Side-chain replacements in an antibody Fv directed at a Bifidobacterium BIG2 domain

An aspartate in a loop of the target, met by three antibody tyrosines at once, is the most distinctive residue of this site. The target is a BIG2 domain-containing protein from Bifidobacterium, and the binder is an antibody Fv.

Target sequence: MTAVAVTAADGNTKPSVVQGATLALKATATHADETTVDVTMQATFSSKDVGVATVDGRTLTAVKAGSARITASYGGATSPDFAVTVTAPSS

Starting design: VH: EVQLVQSGAEVKKPGASVKVSCKASGYSFTNYDIHWVRQAPGQGLEWIGGIELDIGRKIYRRKFQGRVTMTADTSTSTVYMELSSLRSEDTAVYYCARTYYDSFAYWGQGTLVTVSS VL: DVQVTQSPSSLSASVGDRVTITCRSSQSLLDLSGINVLSWYLHKPGKAPQLLIYEASNRLSGVPDRFSGSGSGTDFTLTISSLQPEDFATYYCMQHLSLRRTFGQGTKVEIK

Backbone model:
Amino acid sequence: MTAVAVTAADGNTKPSVVQGATLALKATATHADETTVDVTMQATFSSKDVGVATVDGRTLTAVKAGSARITASYGGATSPDFAVTVTAPSS
Amino acid sequence: EVQLVQSGAEVKKPGASVKVSCKASGYSFTNYDIHWVRQAPGQGLEWIGGIELDIGRKIYRRKFQGRVTMTADTSTSTVYMELSSLRSEDTAVYYCARTYYDSFAYWGQGTLVTVSS
Amino acid sequence: DVQVTQSPSSLSASVGDRVTITCRSSQSLLDLSGINVLSWYLHKPGKAPQLLIYEASNRLSGVPDRFSGSGSGTDFTLTISSLQPEDFATYYCMQHLSLRRTFGQGTKVEIK
């Protein structure tokens, strides 16, 4: 195992989420032989910006408009920051 | 709606190169990956490679390594596939496709490349 | 390298028939999260391929419910419960266990 990355469940690398909504997260490990493994159920997700978005298990909750940095840890590796934009509700 | 629109048909001689474009619209271009798949006459679908637009990583099928280059222009939301040292067996319809759950949910209309003497 | 092999290579059927197509992988496609990294496509001459099933059993939105995918690990099945005139086509499975994808050789479904 060489690297871990976070995306939205469908593969979106830069999702936007309306305040109050949720987003399913996915963590993927890429090994030296270029195999990829979905490690979503084994990874620990964290938010660096809990005022903007929180995570519980593998679900992100959008709290307040802004940008949140999300990471996942698996097998001793931590992903780069995954950016989620939280948008204000439309009037 | 997601759309992928490819450049038009090409006729090439053996030894030449071809560059096929795939213009994406209807979504944020770098949010998902683009792959290329071809079908030669009488043959099945063959994956050529892909480009991960977020990080710029390119992965090619081994048999095309050294002959294929995939590039992207974010200002025009366009991916290119260039195949060099063309042979008659490279005659095929070439498709670009966008990922969804790592599967190919959105496809371009296809580009016929004919390689003949 | 991961190989996927389809069976049969071709078949003849009538409108209304139940059709099954199998895809067998040289390696397990079941990942640690319980996801089978296999998809099914429909392809007609002159048209782009069309995704039917992703992650072995999830029908893409807009795909008719007569299409279903099943199986896990190394053995997978696409089932068409009642074949319609528009379903005569070539069908492909694809694996994405590695960054490099591999398609099956295809199964041509022809009118009897």
């Amino acid at each position: 195992m060489t690297a871990v990355a976070v995306t939205a469940a469908d593969g979106n690398t830069k999702p936007s989420v309306v305040q109050g909504a949720t987003l399913a997260l996915k963590a993927t490990a890429t090994h030296a032989d270029e195999t990829t493994v979905d490690v979503t159920m084994q990874a620990t997700f964290s938010s660096k910006d809990v005022g903007v978005a929180t995570v519980d298990g593998r679900t992100l909750t959008a709290v307040k408009a802004g940008s949140a940095r999300i990471t996942a840890s698996y097998g001793g590796a931590t992903s780069p920051d995954f950016a989620v934009t939280v948008t204000a509700p439309s009037s | 709606e997601v759309q992928l629109v490819q450049s038009g048909a090409e006729v090439k001689k053996p030894g030449a190169s071809v560059k096929v474009s795939c213009k994406a619209s209807g979504y944020s271009f770098t949010n998902y990956d683009i792959h290329w798949v071809r079908q030669a006459p009488g043959q099945g679908l063959e994956w050529i490679g892909g480009i991960e637009l977020d990080i710029g990583r390119k992965i090619y099928r081994r048999k095309f390594q050294g002959r294929v280059t995939m590039t992207a222009d974010t200002s025009t939301s366009t991916v290119y596939m260039e195949l060099s040292s063309l042979r008659s067996e490279d005659t095929a319809v070439y498709y670009c496709a966008r990922t969804y759950y790592d599967s190919f949910a959105y496809w371009g209309q296809g580009t016929l490349v004919t390689v003949s003497s | 390298d991961v190989q996927v092999t389809q069976s049969p290579s071709s078949l003849s059927a009538s409108v209304g028939d139940r059709v099954t197509i199998t895809c067998r992988s040289s390696q397990s496609l079941l990942d640690l999260s319980g996801i089978n990294v296999l998809s099914w496509y429909l392809h007609k001459p002159g048209k782009a391929p069309q995704l039917l099933i992703y992650e072995a059993s999830n029908r893409l939105s807009g795909v008719p419910d007569r299409f279903s995918g099943s199986g896990s690990g190394t053995d997978f099945t696409l089932t068409i419960s009642s074949l319609q005139p528009e379903d005569f086509a070539t069908y492909y499975c694809m694996q994405h266990l590695s960054l490099r994808r591999t398609f099956g050789q295809g199964t041509k479904v022809e009118i009897k």

Numbering is sequential along each chain. Binder residues carry H: (heavy) or L: (light), and target residues have no prefix. Initially, the heavy chain covers the loop from Ala9 to Lys14, which includes that aspartate, Asp10, while the light chain follows Glu34 to Gln42. All structures and outcomes here are computed, and none is measured. Each variant is made from and compared with the best design so far, called the reference.

1. The prediction for H:p.Tyr32Asn is that binding is sharply down. In CDR-H1, the tyrosine hydrogen-bonds to Asp10 and lies against Asp10, Gly11 and Asn12. With asparagine, no reliable complex is modelled, probably because a small amide cannot cover the loop as the ring does.

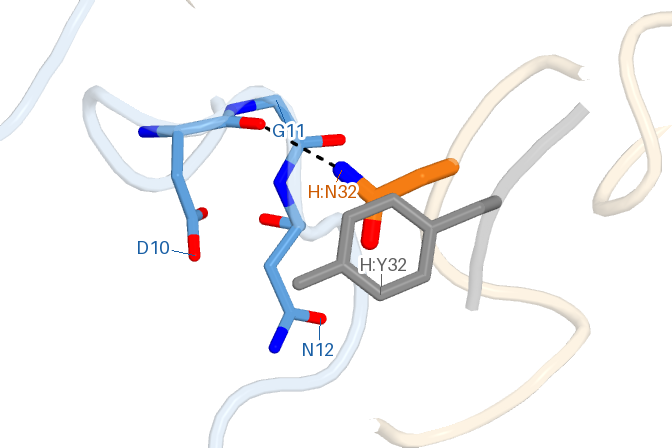
H:p.Tyr32Asn, with the old side chain gray, the new one orange, and target residues Asp10, Gly11 and Asn12 blue. These views use one predicted model apiece and draw its polar contacts as dashes; only those that persist from model to model count as bonds in the text.

2. With H:p.Asp54Pro, predicted binding falls steeply. This CDR-H2 aspartate rests on Thr13 and forms a salt bridge with Lys14. Proline removes the charge and constrains the backbone, which may explain why the variant cannot be placed confidently on the target.

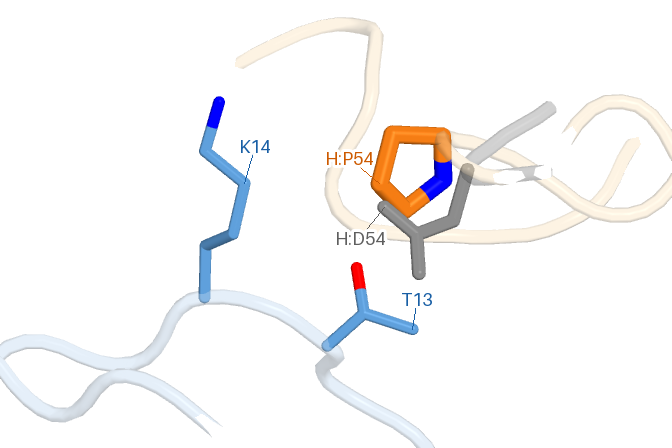
H:p.Asp54Pro beside target Thr13 and Lys14.

3. After L:p.Leu99Arg, the binder is expected to hold the target more tightly than the reference does. The CDR-L3 leucine touches Glu34 and Thr36 and pairs backbone to backbone with Glu34. Arginine still meets Thr36, hydrogen-bonds to the Glu34 backbone and adds a salt bridge to its carboxylate. This pairing apparently outweighs the loss of packing by L:Asp31 and L:Ser33 against Asp38 and of a hydrogen bond from L:Leu97 to Thr36. The variant becomes the reference.

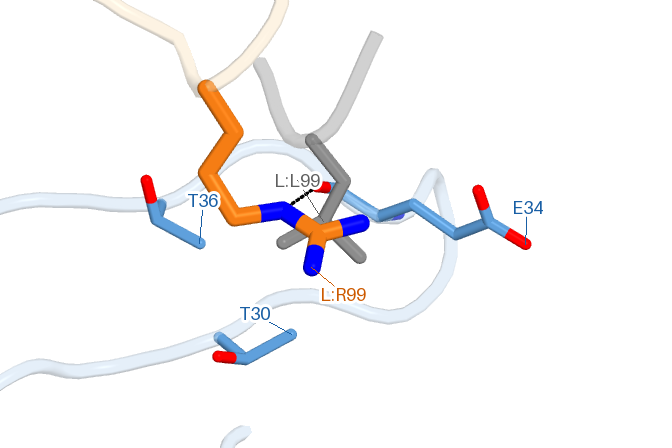
L:p.Leu99Arg with target Thr30, Glu34 and Thr36.

4. The binder is changed by H:p.Asp54Glu, with no net effect on computed binding. Glutamate preserves both the Thr13 contact and the Lys14 salt bridge, so its extra length seems to be accommodated without benefit. The reference keeps aspartate.

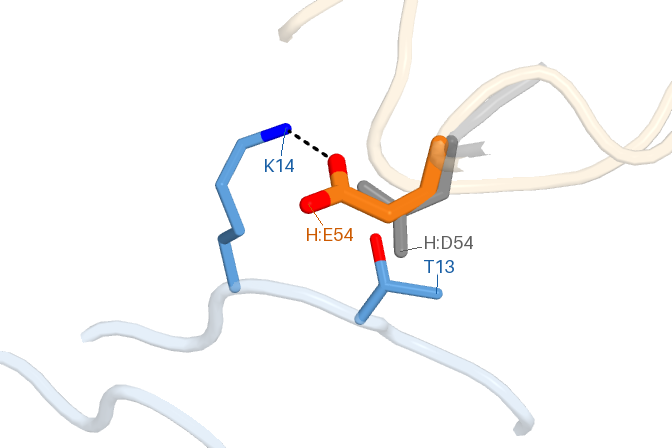
H:p.Asp54Glu beside target Thr13 and Lys14.

5. In the H:p.Asn31Trp variant, modelled recognition is far poorer than in the reference. The CDR-H1 asparagine fits against Asn12 and hydrogen-bonds to it, while its backbone bonds to Thr13. Tryptophan yields no dependable bound structure, suggesting that a bulky indole disrupts this close polar network.

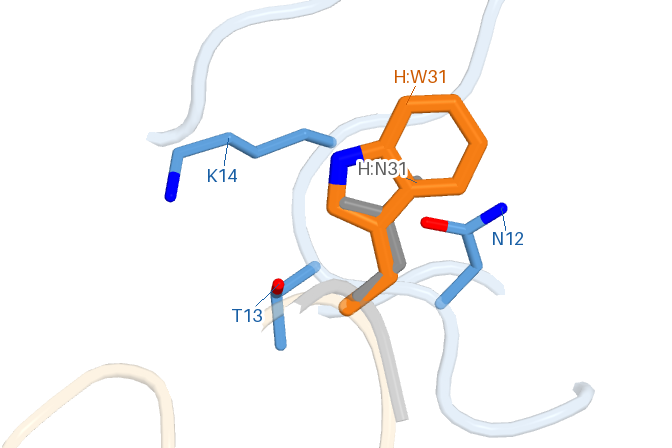
H:p.Asn31Trp with target Asn12, Thr13 and Lys14.

6. The prediction for L:p.Leu32Trp is that binding is down. Both side chains reach Val37 from CDR-L1, but the backbone hydrogen bond to Gln42 disappears with tryptophan. The larger ring may shift the loop, and leucine is retained.

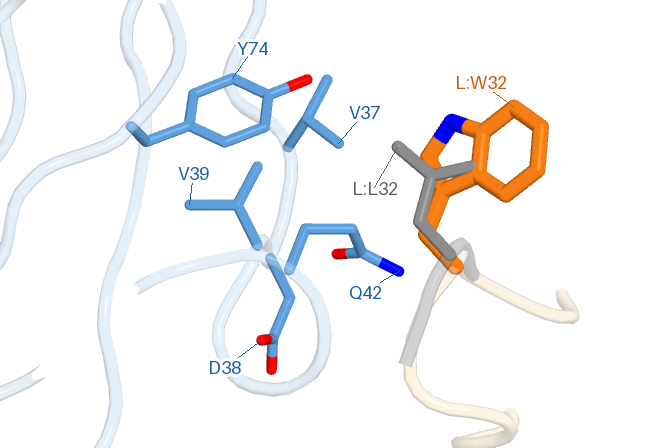
L:p.Leu32Trp among target Val37, Asp38, Val39, Gln42 and Tyr74.

7. With H:p.Asp102Tyr and L:p.Arg99His together, predicted binding drops greatly. The original residues form salt bridges with Lys26 and Glu34, respectively, and the variant has no trustworthy placement. Neither tyrosine nor a mostly neutral histidine is suited to such a bridge, although the damage cannot be apportioned between them.

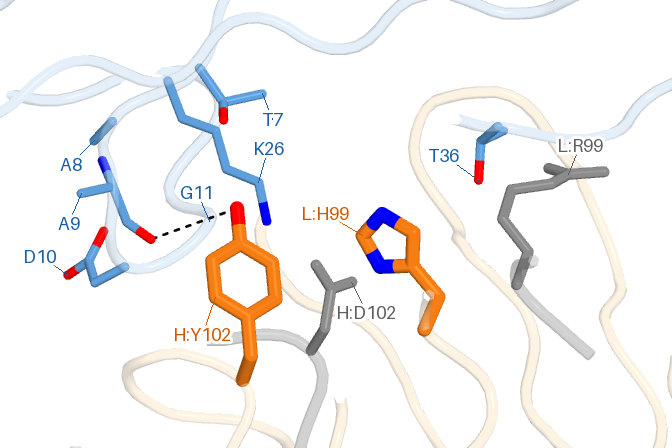
H:p.Asp102Tyr and L:p.Arg99His with target residues including Asp10, Lys26 and Thr36.

8. After H:p.Tyr100Trp, the binder is expected to hold on about as tightly as the reference does. Either ring lies against Asp10 from CDR-H3, which suggests that an aromatic face is enough here. Tyrosine stays.

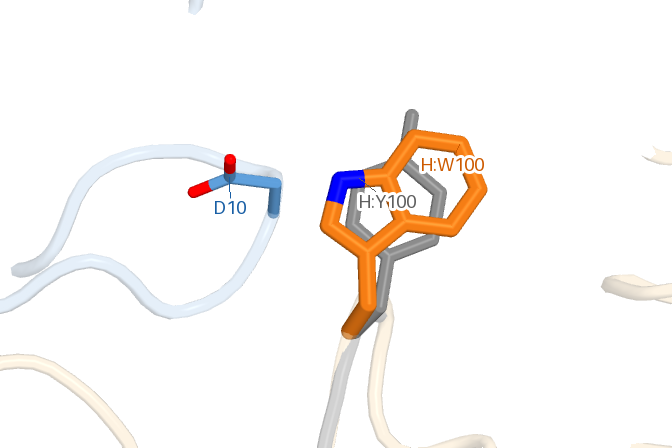
H:p.Tyr100Trp beside target Asp10.

9. The binder is changed by H:p.Asp54Tyr and L:p.Asp31Asn, and computed binding is enhanced. H:Tyr54 gives up the salt bridge and instead lies along Thr13 and Lys14. In CDR-L1, L:Asn31 replaces a negative charge close to Asp38 with an amide that touches and hydrogen-bonds to it. Relief of repulsion and new packing are both plausible causes, but neither replacement is tested alone. Both enter the reference.

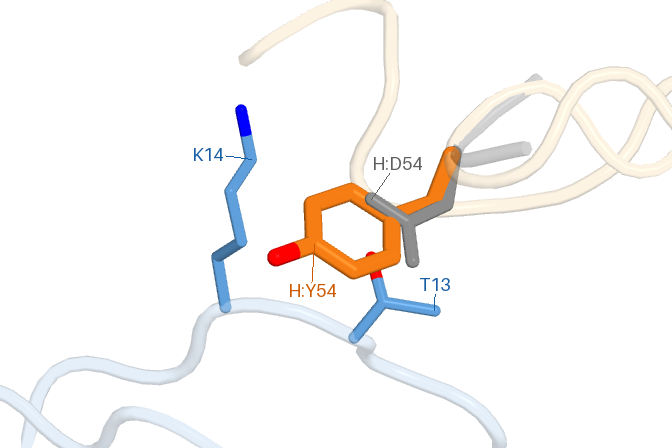
H:p.Asp54Tyr beside target Thr13 and Lys14.

10. In the H:p.Asn31Leu variant, predicted recognition is much poorer. The reference asparagine bonds to Asn12 and Thr13 and also touches Lys14, whereas leucine gives no convincing complex. Because leucine is similar in size, the result points to a need for the polar amide.

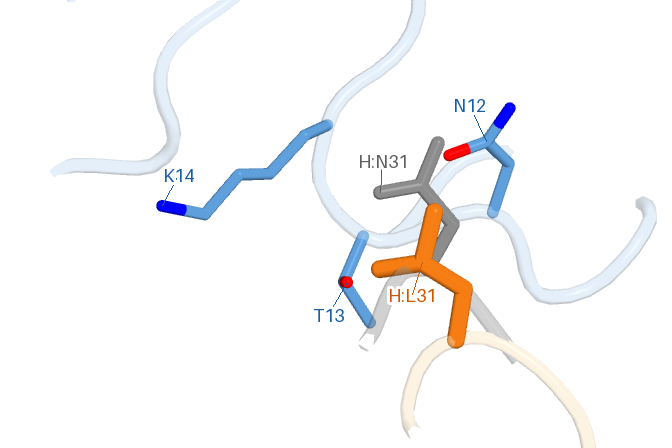
H:p.Asn31Leu with target Asn12, Thr13 and Lys14.

11. For L:p.Leu32Gln, the computed verdict is that binding is far down. Glutamine keeps the Val37 contact and the backbone bond to Gln42, while L:Ser98 loses contact with Thr35. A polar amide may suit valine poorly, but these small changes do not explain so large a decline.

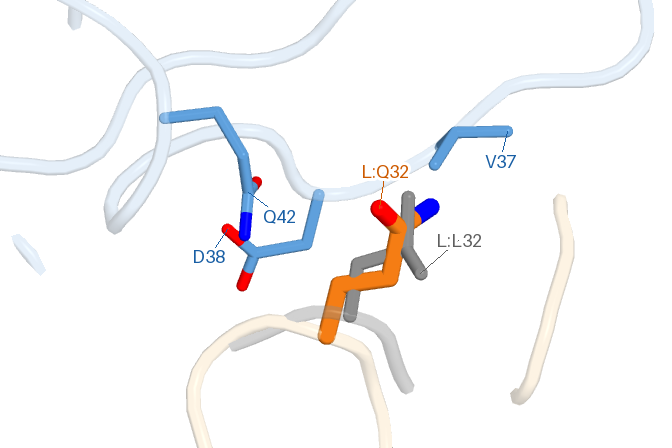
L:p.Leu32Gln with target Val37, Asp38 and Gln42.

12. When H:p.Tyr32Asn is made on the present reference, predicted binding again falls steeply. The tyrosine now hydrogen-bonds to Asn12 as well as Asp10, and without it the bound arrangement is once more uncertain. The gains elsewhere apparently cannot compensate.

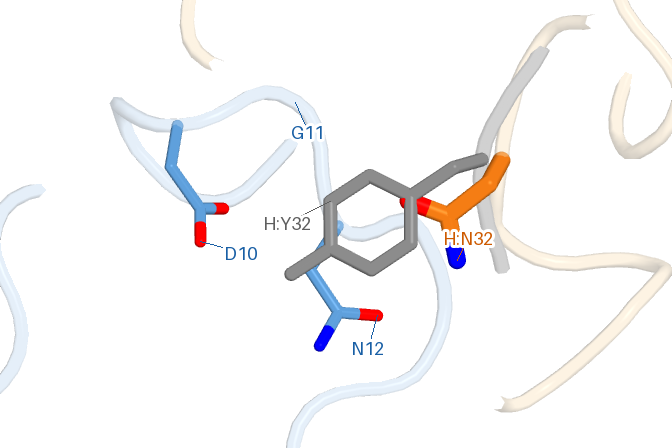
H:p.Tyr32Asn, laid onto the earlier design's pose, with target Asp10, Gly11 and Asn12.

13. After L:p.Ser98Tyr, the modelled grip on the target is tighter than that of the reference. Tyrosine keeps serine's contact with Thr35 and gains a backbone-to-backbone hydrogen bond with Thr36, perhaps by seating CDR-L3 better along the strand. L:Asn31 loses its hydrogen bond and packing with Asp38, so those contacts appear dispensable. The replacement is carried forward.

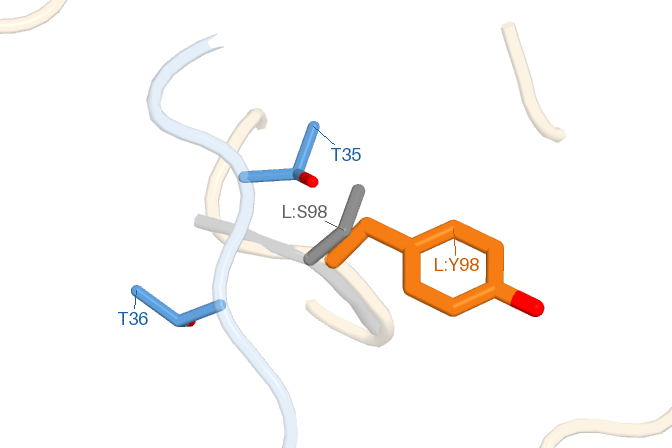
L:p.Ser98Tyr beside target Thr35 and Thr36.

14. The binder is changed by H:p.Arg57Val and L:p.Arg99His, and severe impairment of binding is predicted. In the reference, H:Arg57 of CDR-H2 touches and hydrogen-bonds to target Thr30, whereas valine makes no lasting contact. L:His99 still meets Thr36 but loses both the salt bridge and the hydrogen bond to Glu34. Either replacement, or both, could be responsible.

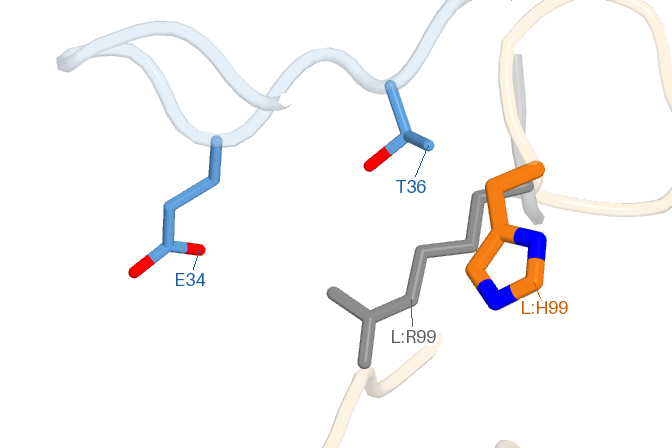
L:p.Arg99His beside target Glu34 and Thr36.

15. In the H:p.Tyr101Arg variant, computed recognition is far poorer than in the reference. This CDR-H3 tyrosine covers Ala9 and Asp10 and pairs with the Asp10 backbone. Arginine leaves the complex poorly defined, possibly because a flexible, charged chain cannot reproduce the ring's fit.

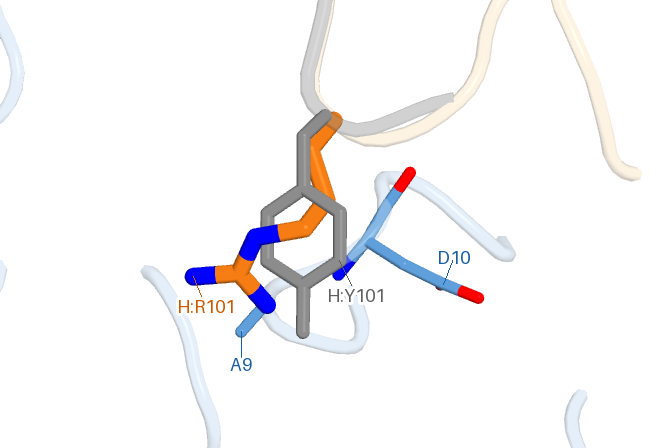
H:p.Tyr101Arg, laid onto the earlier design's pose, with target Ala9 and Asp10.

16. The prediction for H:p.Tyr100Arg is that binding is sharply down. Arginine keeps the contact with Asp10 and even adds a salt bridge, so the contacts do not account for the result. Given that tryptophan is tolerated, aromatic character seems to matter more here than opposite charge.

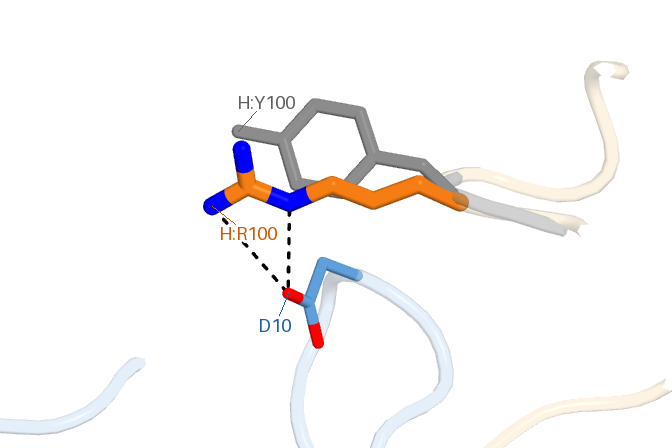
H:p.Tyr100Arg beside target Asp10.

17. With H:p.Tyr101Phe, predicted binding goes down. Phenylalanine retains the packing against Ala9 and Asp10 and the backbone hydrogen bond. The hydroxyl thus appears to contribute something these contacts do not reveal, and tyrosine is kept.

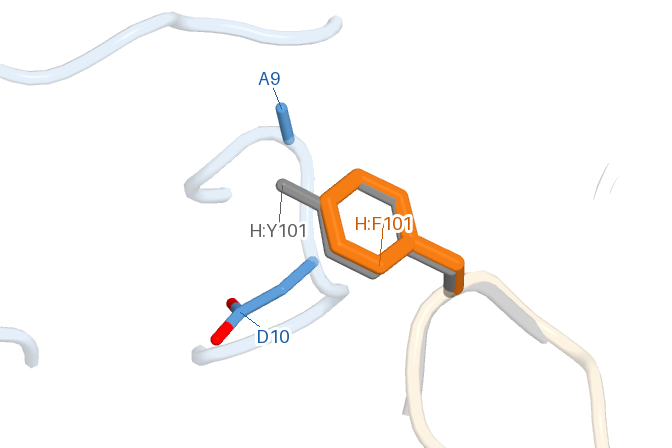
H:p.Tyr101Phe beside target Ala9 and Asp10.

The best design overall is variant 13, which carries H:p.Asp54Tyr, L:p.Asp31Asn, L:p.Ser98Tyr and L:p.Leu99Arg. Its interface is modelled with confidence, and it is predicted to bind far better than the starting design.

Final design: VH: EVQLVQSGAEVKKPGASVKVSCKASGYSFTNYDIHWVRQAPGQGLEWIGGIELYIGRKIYRRKFQGRVTMTADTSTSTVYMELSSLRSEDTAVYYCARTYYDSFAYWGQGTLVTVSS VL: DVQVTQSPSSLSASVGDRVTITCRSSQSLLNLSGINVLSWYLHKPGKAPQLLIYEASNRLSGVPDRFSGSGSGTDFTLTISSLQPEDFATYYCMQHLYRRRTFGQGTKVEIK

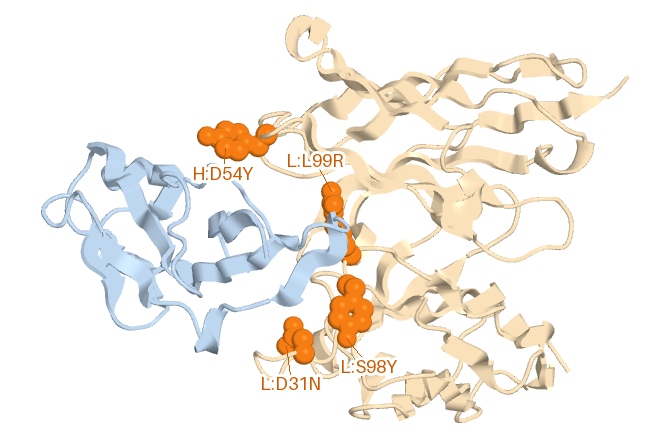
The whole final complex, with the target pale blue, the binder pale orange, and side chains that differ from the start as orange spheres.

At the Asp10 loop, the predictions favor aromatic rings beside a small polar residue: H:Tyr32, H:Tyr101, tyrosine or tryptophan at H:100, and H:Asn31 against Asn12 and Thr13. They disfavor shrinking H:Tyr32 to asparagine, placing arginine at H:100 or H:101, removing the H:Tyr101 hydroxyl, and making H:31 hydrophobic. Position H:54 is more permissive, accepting either acid, or tyrosine when paired with L:Asn31, but not proline. H:Asp102 and H:Arg57, facing target Lys26 and Thr30, seem worth keeping, although neither is replaced alone.

Along Glu34 to Gln42, the predictions favor arginine at L:99 to pair with Glu34, tyrosine at L:98 against Thr35, and probably a neutral residue at L:31 near Asp38. Both variants with histidine at L:99 fare badly, though each has a second replacement. Against Val37, the modelled preference at L:32 is for a medium-sized hydrophobic side chain, with leucine favored over both bulky tryptophan and polar glutamine.